# Substitutions in a nanobody designed against a lipoprotein

Target lipoprotein: MKKLLVIAALLSLTACSKVSIENYEKISVGMEKAELEKVLGSADSCEEKTLHTNCVWGNESKNITVTLVSDRVTLFSKKGL

Starting nanobody: QVQLQESGGGLVQAGGSLRLSCAASGSTDGINVMGWYRQAPGKEREQVAGISSVGITDYADSVKGRFTISRDNDTVYLQMNSLKPEDTAVYYCAADSFGSRYGPSSTLYWGQGTQVTVSS

Backbone model:
């Protein structure tokens, strides 16, 4: 597990290595998307909805989900962390 | 389960002002973002403005500096200043609860629309 976490960070220069409770705790309301992506890396997916954009890091069992308005964080949640 | 009631539309001369209101009722606990769309005859419905539950706002380029969206709990307002004939449209209130692919689901609700007519 500990080695896997280090390897995941090295092997996954994308979302899974940065999908952690430590990084989740760095997110704040009002944060710009560019700043958010410095913390979490590029989102695995972002979907533009009628009133907001929804971005996801991770997978179905372990993820961070962020709701953006005007490229700023308005709401965020975690699962499996 | 959410109902949206719009008011404040009407006829106004160019350069004038109107204030639209939209009150949400029903199961409103999950509403996170509210906003306004508009549709002029023969055109697609377009976003005008949005506001989140924490006060983060978004505006279409065509209304920036003239329109102000604000929110008091489950009521959203659109202050429309320096109105132009091209602002003539039916204005629709919209409300969305938080949702995501892996988080809480979202549901989008629409009001019935209110007519804004700006005469030159």
């Amino acid at each position: 597990m500990k080695k896997l976490l280090v390897i995941a960070a090295l092997l996954s220069l994308t979302a899974c290595s940065k999908v952690s409770i430590e990084n989740y705790e760095k997110i704040s309301v009002g944060m710009e998307k560019a700043e958010l992506e410095k913390v979490l890396g590029s989102a695995d997916s972002c979907e533009e909805k009628t009133l907001h954009t929804n971005c996801v890091w991770g997978n179905e069992s372990k993820n961070i989900t962020v709701t953006l308005v005007s490229d700023r964080v308005t709401l965020f949640s975690k699962k499996g962390l | 389960q959410v109902q949206l009631q719009e008011s404040g539309g009407g006829l106004v001369q160019a350069g004038g002002s109107l204030r639209l209101s939209c009150a949400a009722s029903g199961s409103t606990d999950g509403i996170n973002v509210m906003g306004w769309y508009r549709q002029a005859p023969g055109k697609e419905r377009e976003q005008v403005a949005g506001i989140s539950s924490v006060g983060i706002t978004d505006y279409a380029d065509s209304v920036k500096g003239r329109f102000t969206i604000s929110r008091d709990n489950d009521t959203v307002y659109l202050q429309m200043n320096s109105l132009k004939p091209e602002d003539t449209a039916v204005y629709y209130c919209a409300a969305d609860s938080f949702g995501s692919r892996y988080g809480p689901s979202s549901t989008l609700y629409w009001g019935q629309g209110t007519q804004v007519t700006v005469s030159s």

Every structure and effect on binding described here is computed, not measured.

## Round 1: Asn32Ile + Leu108Ala

The binder's Asn32 (CDR1) grazes target Leu75, and its Leu108 (CDR3) rests on target Thr50 and Leu51. Following these substitutions, the complex shows greatly improved predicted binding, and the variant becomes the current lead.

Ile32 packs against target His52 and Leu75. Ala108 keeps only target Thr50, while target Leu51 trades its contact with binder Ala94 for framework Tyr37 and Gln47. Either the added CDR1 packing or this rearrangement could explain the gain.

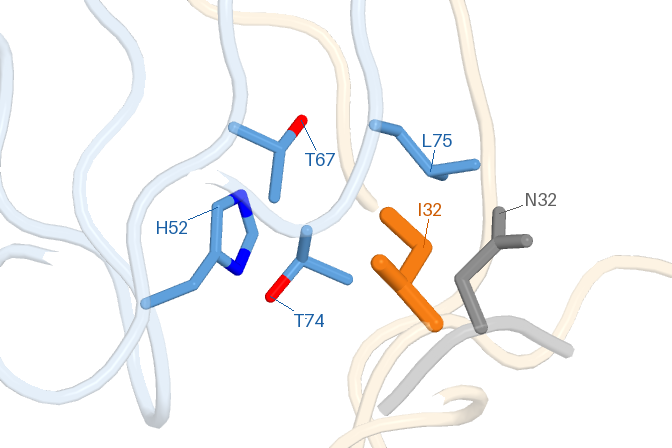
Asn32Ile near target His52, Thr67, Thr74 and Leu75, with the old side chain gray, the new one orange and target residues blue. Only one of the repeated predictions is pictured each time, with dashes for its possible hydrogen bonds; the description keeps to bonds found in a majority of the models.

## Round 2: Ile32Met + Gly35Asn + Ser52Gly

In CDR1, Ile32 contacts target His52 and Leu75, and Gly35 brushes target Leu51. Ser52 (CDR2) lies against target Val69 and Thr74. Predicted affinity after these substitutions is sharply reduced, so the lead stays.

No reliable binding arrangement emerges. Asparagine may crowd a space that suits glycine, but its effect is not isolated.

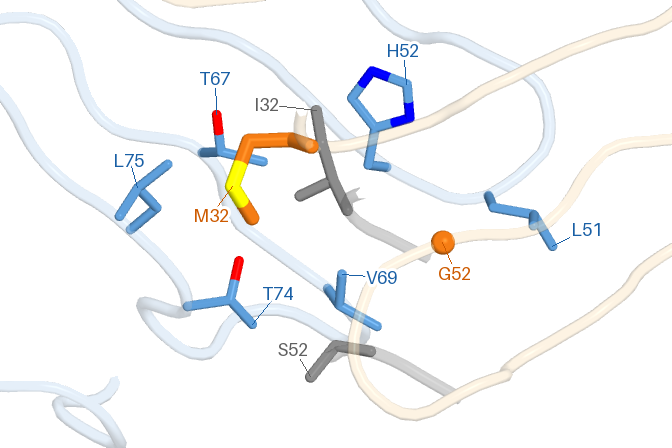
Ile32Met + Ser52Gly near target His52, Val69, Thr74 and Leu75.

## Round 3: Val33Ile + Ser52Thr + Pro104Ala

Val33 (CDR1) contacts target Leu51, His52 and Val69, binder Ser52 meets target Val69 and Thr74, and Pro104 (CDR3) grazes target Asn54. Carrying these substitutions, the binder is predicted to interact far more weakly than the current lead, which stands.

The variant cannot be placed confidently. Isoleucine and threonine each add a carbon, perhaps overfilling the space around target Val69.

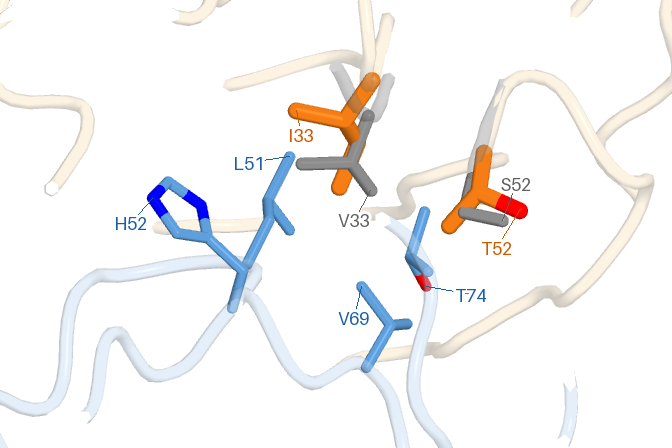
Val33Ile + Ser52Thr near target Leu51, His52, Val69 and Thr74.

## Round 4: Ser52Lys + Asp96Val

Binder Ser52 adjoins target Val69 and Thr74. Asp96 (CDR3) hydrogen-bonds to target His52 and the backbone of target Thr50 and Leu51. For this variant, modelled binding is much worse, and the lead is kept.

The complex is unresolved. Valine's side chain cannot hydrogen-bond, and lysine is much longer than serine, so either could be responsible.

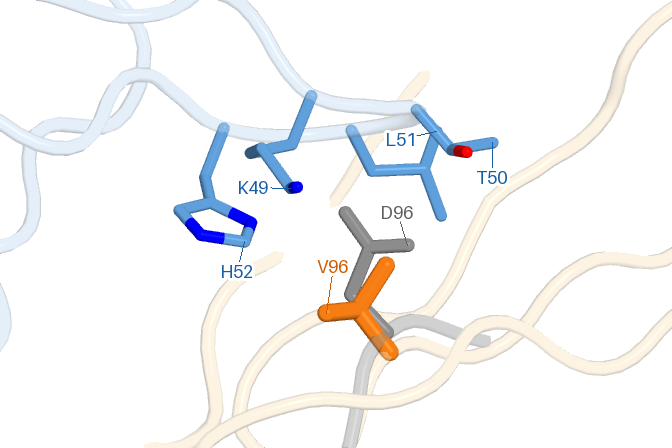
Asp96Val laid onto the lead's pose, near target Thr50, Leu51 and His52.

## Round 5: Gly99Glu + Pro104Gly

In CDR3, Gly99 has no lasting target contact, and Pro104 only brushes target Asn54. The pair seems to leave predicted affinity intact and is not adopted.

Glu99 finds no steady partner, and Gly104 keeps the same marginal contact, suggesting that these positions contribute little directly.

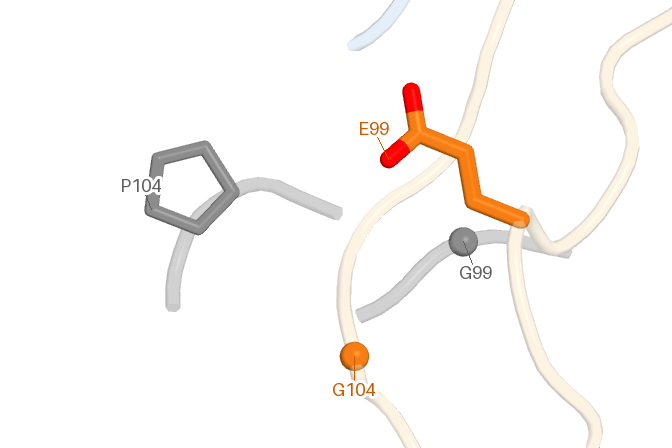
Gly99Glu + Pro104Gly, with the old binder laid onto the new pose and no target residue close enough to draw.

## Round 6: Gly35Phe + Thr57Trp

Binder Gly35 just reaches target Leu51, and Thr57 (CDR2) grazes target Ser70. Following these substitutions, the complex shows severely impaired predicted binding, so the lead remains.

No dependable structure results. One or both aromatic side chains may not fit: a lightly contacting position need not have room to spare.

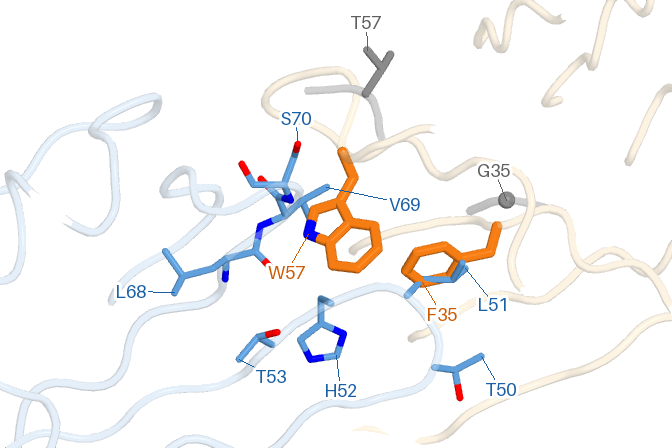
Gly35Phe + Thr57Trp laid onto the lead's pose, near target Leu51, Val69 and Ser70.

## Round 7: Ser52Thr + Asp96His + Arg101Leu

Binder Ser52 meets target Val69 and Thr74, while binder Asp96 bonds to target Thr50, Leu51 and His52. Arg101 (CDR3) has no steady partner. Computed affinity after these substitutions is greatly reduced, and the lead holds.

The binding mode is uncertain. Histidine's bulkier ring plausibly disrupts the hydrogen bonds that aspartate accepts, though the other substitutions may contribute.

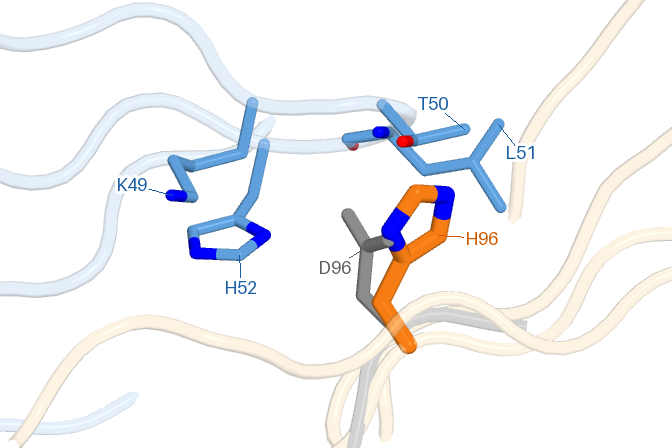
Asp96His laid onto the lead's pose, near target Thr50, Leu51 and His52.

## Round 8: Ile32Leu + Val54His + Asp96Asn + Tyr102Thr

Binder Ile32 contacts target His52 and Leu75, and Val54 (CDR2) covers target Val29 and Thr74. In CDR3, Asp96 bonds to target Thr50 through His52, and Tyr102 lies against target Val56, Asn59, Glu60 and Asn63. Carrying all four substitutions, the binder forms a far weaker predicted interaction than the current lead, which stays.

With so many contacting residues changed and no trustworthy structure, the cause cannot be assigned.

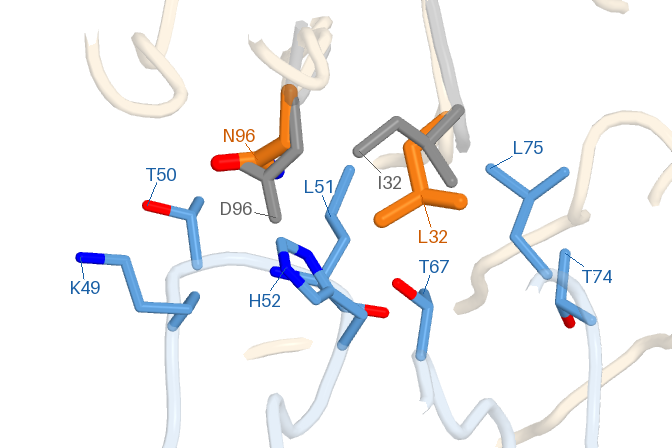
Ile32Leu + Asp96Asn laid onto the lead's pose, near target Thr50, Leu51, His52 and Leu75.

## Round 9: Val54His + Asp96Trp

Binder Val54 rests on target Val29 and Thr74, and binder Asp96 bonds to target Thr50 through His52. For this variant, the interface is expected to bind much worse, so the lead is retained.

No clear placement emerges. Both substitutions put rings where compact side chains sit, probably disturbing the fit.

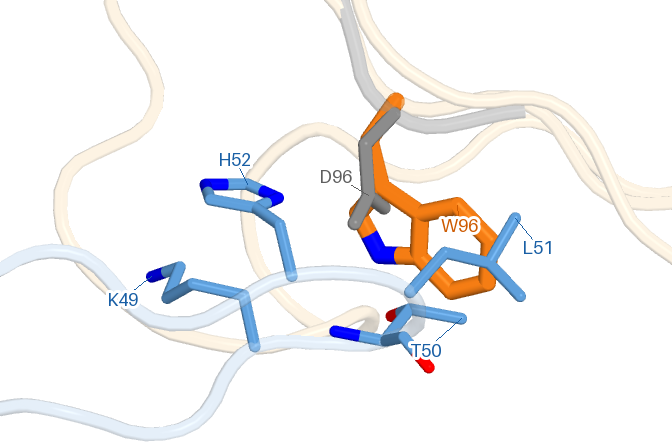
Asp96Trp laid onto the lead's pose, near target Thr50, Leu51 and His52.

## Round 10: Gly35Phe + Ala94Met + Pro104Asn

Binder Gly35 and Ala94 (CDR3) skim target Leu51, the alanine also reaching target Thr50. Binder Pro104 grazes target Asn54. The substitutions seem to diminish predicted affinity greatly and are dropped.

The geometry is unreliable. Since position 104 tolerates glycine, added bulk near target Leu51 is the likelier cause.

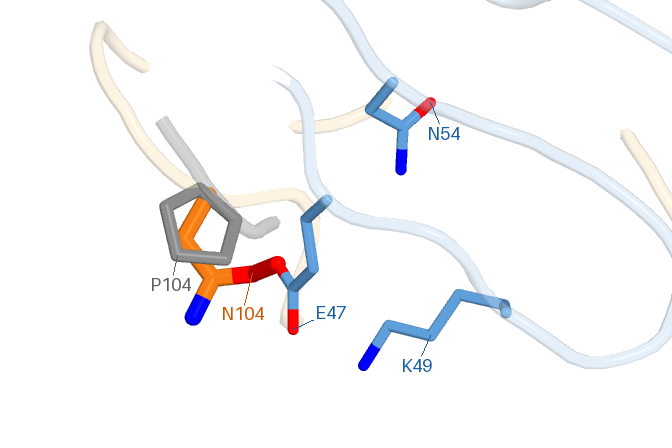
Pro104Asn near target Glu47, Lys49 and Asn54.

## Round 11: Val54Leu + Gly103Gln

Binder Val54 contacts target Val29 and Thr74, and Gly103 (CDR3) brushes target Asn54. Following these substitutions, the complex shows strongly impaired modelled binding, leaving the lead in place.

New contacts cannot be read with confidence. Leucine may be too long for valine's site, or polar glutamine may suit position 103 poorly.

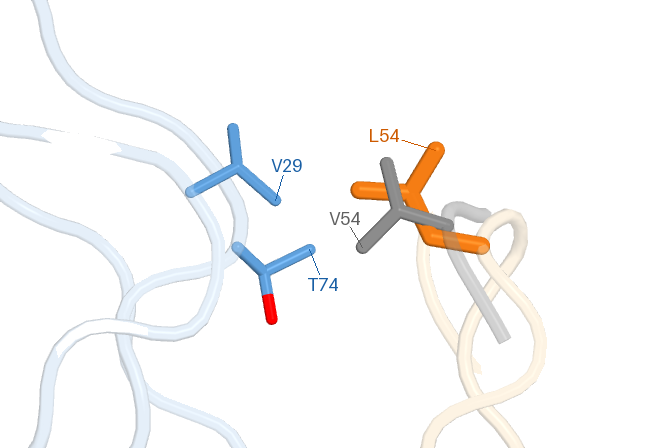
Val54Leu near target Val29 and Thr74.

## Round 12: Ile32Phe + Gly103Ile + Pro104Gly

Binder Ile32 meets target His52 and Leu75, while binder Gly103 and Pro104 graze target Asn54. Predicted affinity after these substitutions is improved, making this the current lead.

Phe32 keeps both partners and adds target Thr67. Ile103 reaches target Ser77, and binder Gly104 stays peripheral. Broader packing on the target's strands likely helps, through either larger side chain or both.

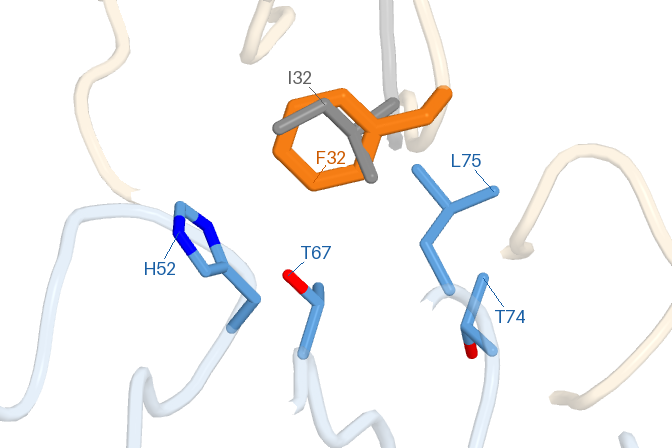
Ile32Phe near target His52, Thr67, Thr74 and Leu75.

## Round 13: Asp58Asn + Ser106Glu

Asp58 (CDR2) sits against target Ser70, and Ser106 (CDR3) skims target Lys49 and His52. Carrying this pair, the binder forms a much weaker computed interaction than the current lead, which stands.

Asn58 only brushes target Val69 and Ser70. Glu106 hydrogen-bonds to target His52 and Asn54, and binder Ile103 also meets the latter. The new bonds may not repay the looser CDR2 contact or the cost of stripping water from glutamate.

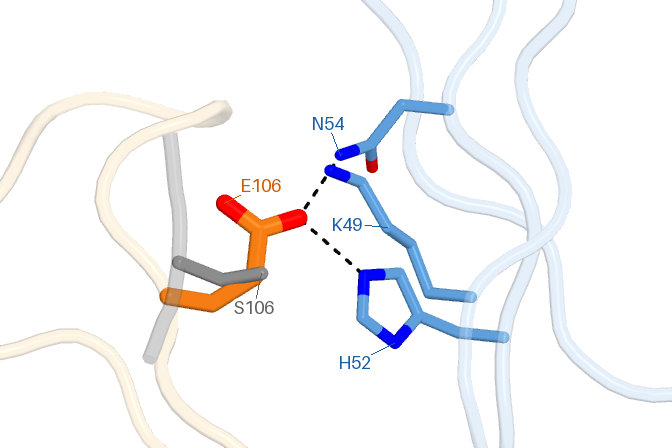
Ser106Glu near target Lys49, His52 and Asn54.

## Round 14: Gly99Ile + Ser105Asn + Ser106Val

In CDR3, Gly99 and Ser105 lack stable target contacts, and Ser106 grazes target Lys49 and His52. For this variant, predicted binding is about the same, and the lead is unchanged.

Ile99 and Asn105 remain unengaged. Val106 packs against target Lys49 and His52, with no evident net benefit.

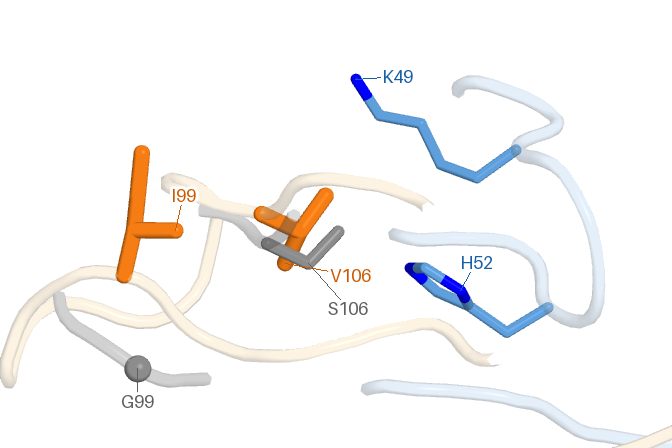
Gly99Ile + Ser106Val, shown with target Lys49 and His52.

## Round 15: Ser52Ala + Ser53Arg + Phe98Met + Tyr102Asp

In CDR2, Ser52 contacts target Val69 and Thr74, and Ser53 brushes the latter. In CDR3, Phe98 rests on target Leu75, while Tyr102 by now has no steady partner. The substitutions seem to enhance predicted affinity, and the variant becomes the current lead.

Ala52 keeps target Thr74, Met98 keeps target Leu75, and binder Arg53 and Asp102 make no lasting contact. These contacts do not explain the gain.

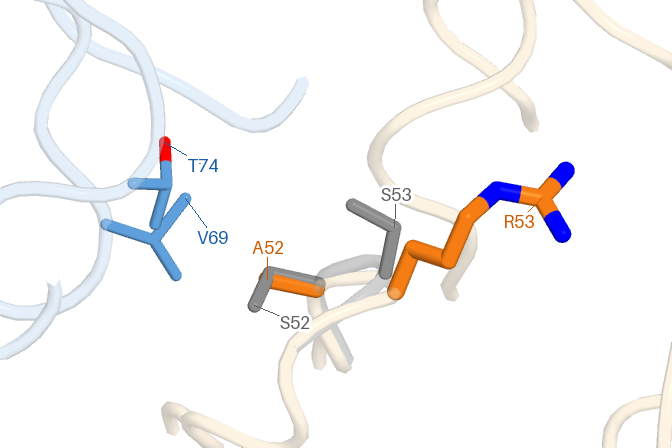
Ser52Ala + Ser53Arg near target Val69 and Thr74.

## Round 16: Thr57Asn + Asp96Asn + Ile103Gln

Binder Thr57 grazes target Ser70, and binder Asp96 bonds to the target's Leu51 backbone and His52. Binder Ile103 now spans target Thr65, Leu75, Phe76 and Ser77. Following these substitutions, the complex shows impaired predicted binding, so the lead stays.

Asn57 remains marginal. Asn96 keeps the backbone bond but loses the one to target His52, which bonds to binder Ser106 instead. Gln103 exchanges its packing for hydrogen bonds to target Thr67 and Ser77, and binder Ala108 loses target Thr50. The new polar contacts apparently fail to offset these losses.

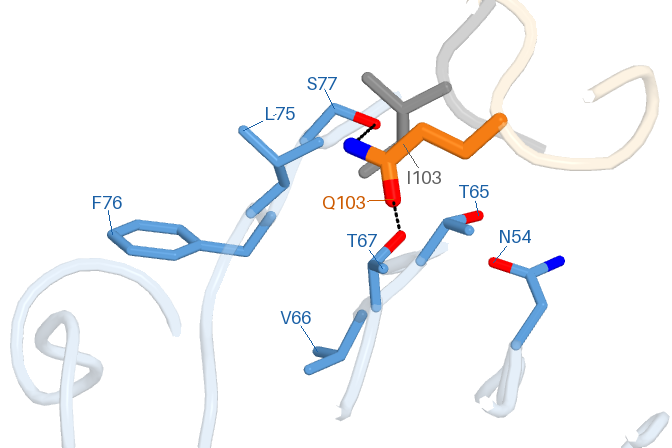
Ile103Gln near target Thr65, Thr67, Leu75, Phe76 and Ser77.

## Round 17: Gly35Lys + Ser106Leu

Binder Gly35 and Ser106 lightly touch target Leu51 and His52, respectively. Expected affinity after these substitutions is sharply reduced, and the lead holds.

No convincing complex emerges. Every variant with a side chain at position 35 shares this result, which casts suspicion on lysine.

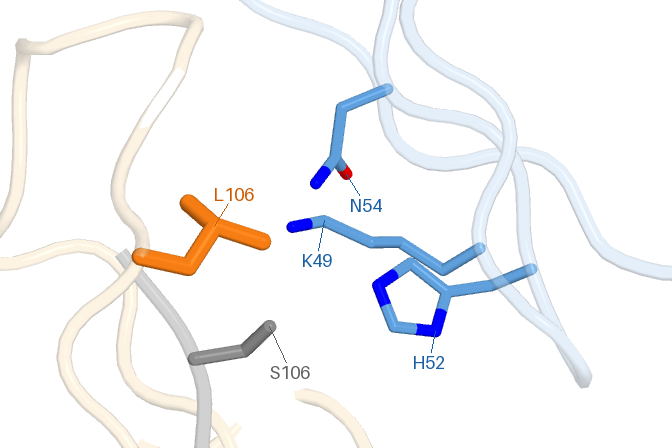
Ser106Leu near target Lys49, His52 and Asn54.

## Round 18: Phe32Glu + Met98Leu

Binder Phe32 covers target His52, Thr67 and Leu75, and binder Met98 meets the same leucine. Carrying this pair, the binder forms a stronger predicted interaction than the current lead and replaces it.

Glu32 keeps only target Leu75, and Leu98 merely skims those three target residues. Binder Asp96 regains packing against target Thr50, perhaps reflecting a better-seated CDR3, but the contacts offer no clear explanation.

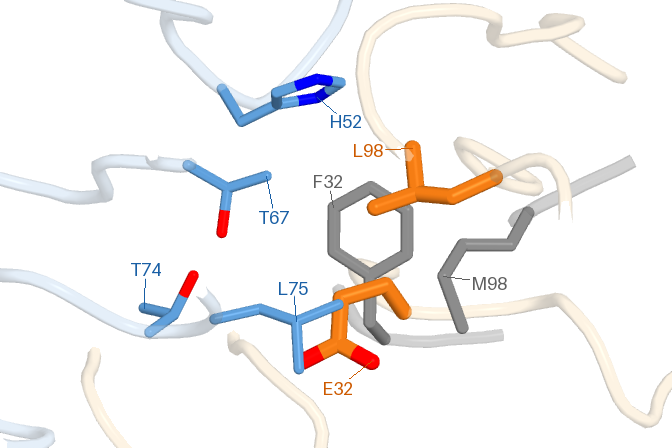
Phe32Glu + Met98Leu near target His52, Thr67, Thr74 and Leu75.

## Round 19: Glu32Tyr + Ile56Trp + Ala95Leu

Binder Glu32 contacts target Leu75, Ile56 (CDR2) lies across target Val69, Arg72 and Thr74, and Ala95 (CDR3) brushes target Leu51. For this variant, modelled binding is much worse, so the lead remains.

Tyr32 and Leu95 find no steady partners, and Trp56 meets target Gly30 and Arg72. Binder Ile31, Asp96 and Leu98 gain contacts, but binder Tyr37, Ala52 and Val54 lose target Leu51, Thr74 and Val29, respectively. The added bulk probably shifts the binder on the target.

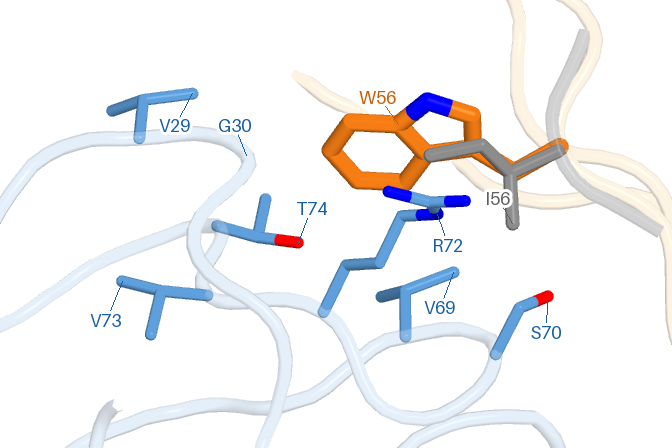
Ile56Trp, with the old binder laid onto the new pose, near target Gly30, Val69, Arg72 and Thr74.

## The best design and what the target favors

The round 18 design is the best overall, with far better predicted binding than the start. It carries Asn32Glu + Ser52Ala + Ser53Arg + Phe98Leu + Tyr102Asp + Gly103Ile + Pro104Gly + Leu108Ala.

Final nanobody: QVQLQESGGGLVQAGGSLRLSCAASGSTDGIEVMGWYRQAPGKEREQVAGIARVGITDYADSVKGRFTISRDNDTVYLQMNSLKPEDTAVYYCAADSLGSRDIGSSTAYWGQGTQVTVSS

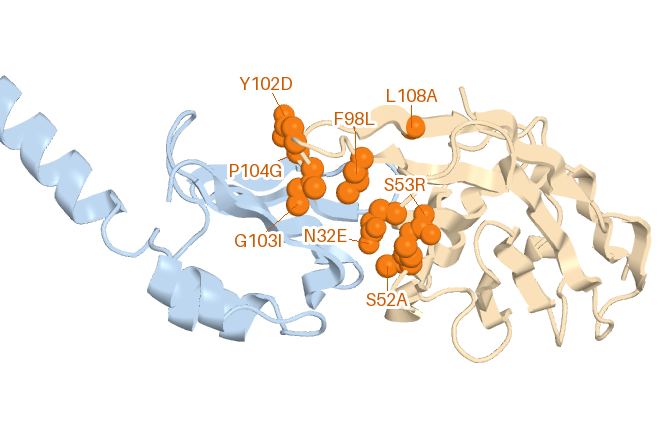
The final complex, with the target pale blue, the binder pale orange and side chains that differ from the start as orange spheres.

No substitution is tested alone, so each preference is an inference. Around target Thr50, Leu51 and His52, the predictions favor binder Asp96 as a compact hydrogen-bond acceptor. Binder Tyr37 bonds to the target backbone, while binder Val33, Gln47, Ala94, Ala108 and Trp110 supply packing.

Against target Val29, Val69, Ser70, Arg72 and Thr74, they favor a modestly sized CDR2 surface: small Ala52, branched Val54 and Ile56, and acidic Asp58. Over target Thr65, Leu75, Phe76 and Ser77, they favor nonpolar isoleucine at binder position 103 over glutamine. Binder position 32 accepts varied chemistry, with isoleucine, phenylalanine and glutamate each meeting target Leu75 in a lead.

The predictions disfavor replacing binder Gly35 or Asp96, enlarging positions 52, 54 or 56, and giving up established packing for extra hydrogen bonds.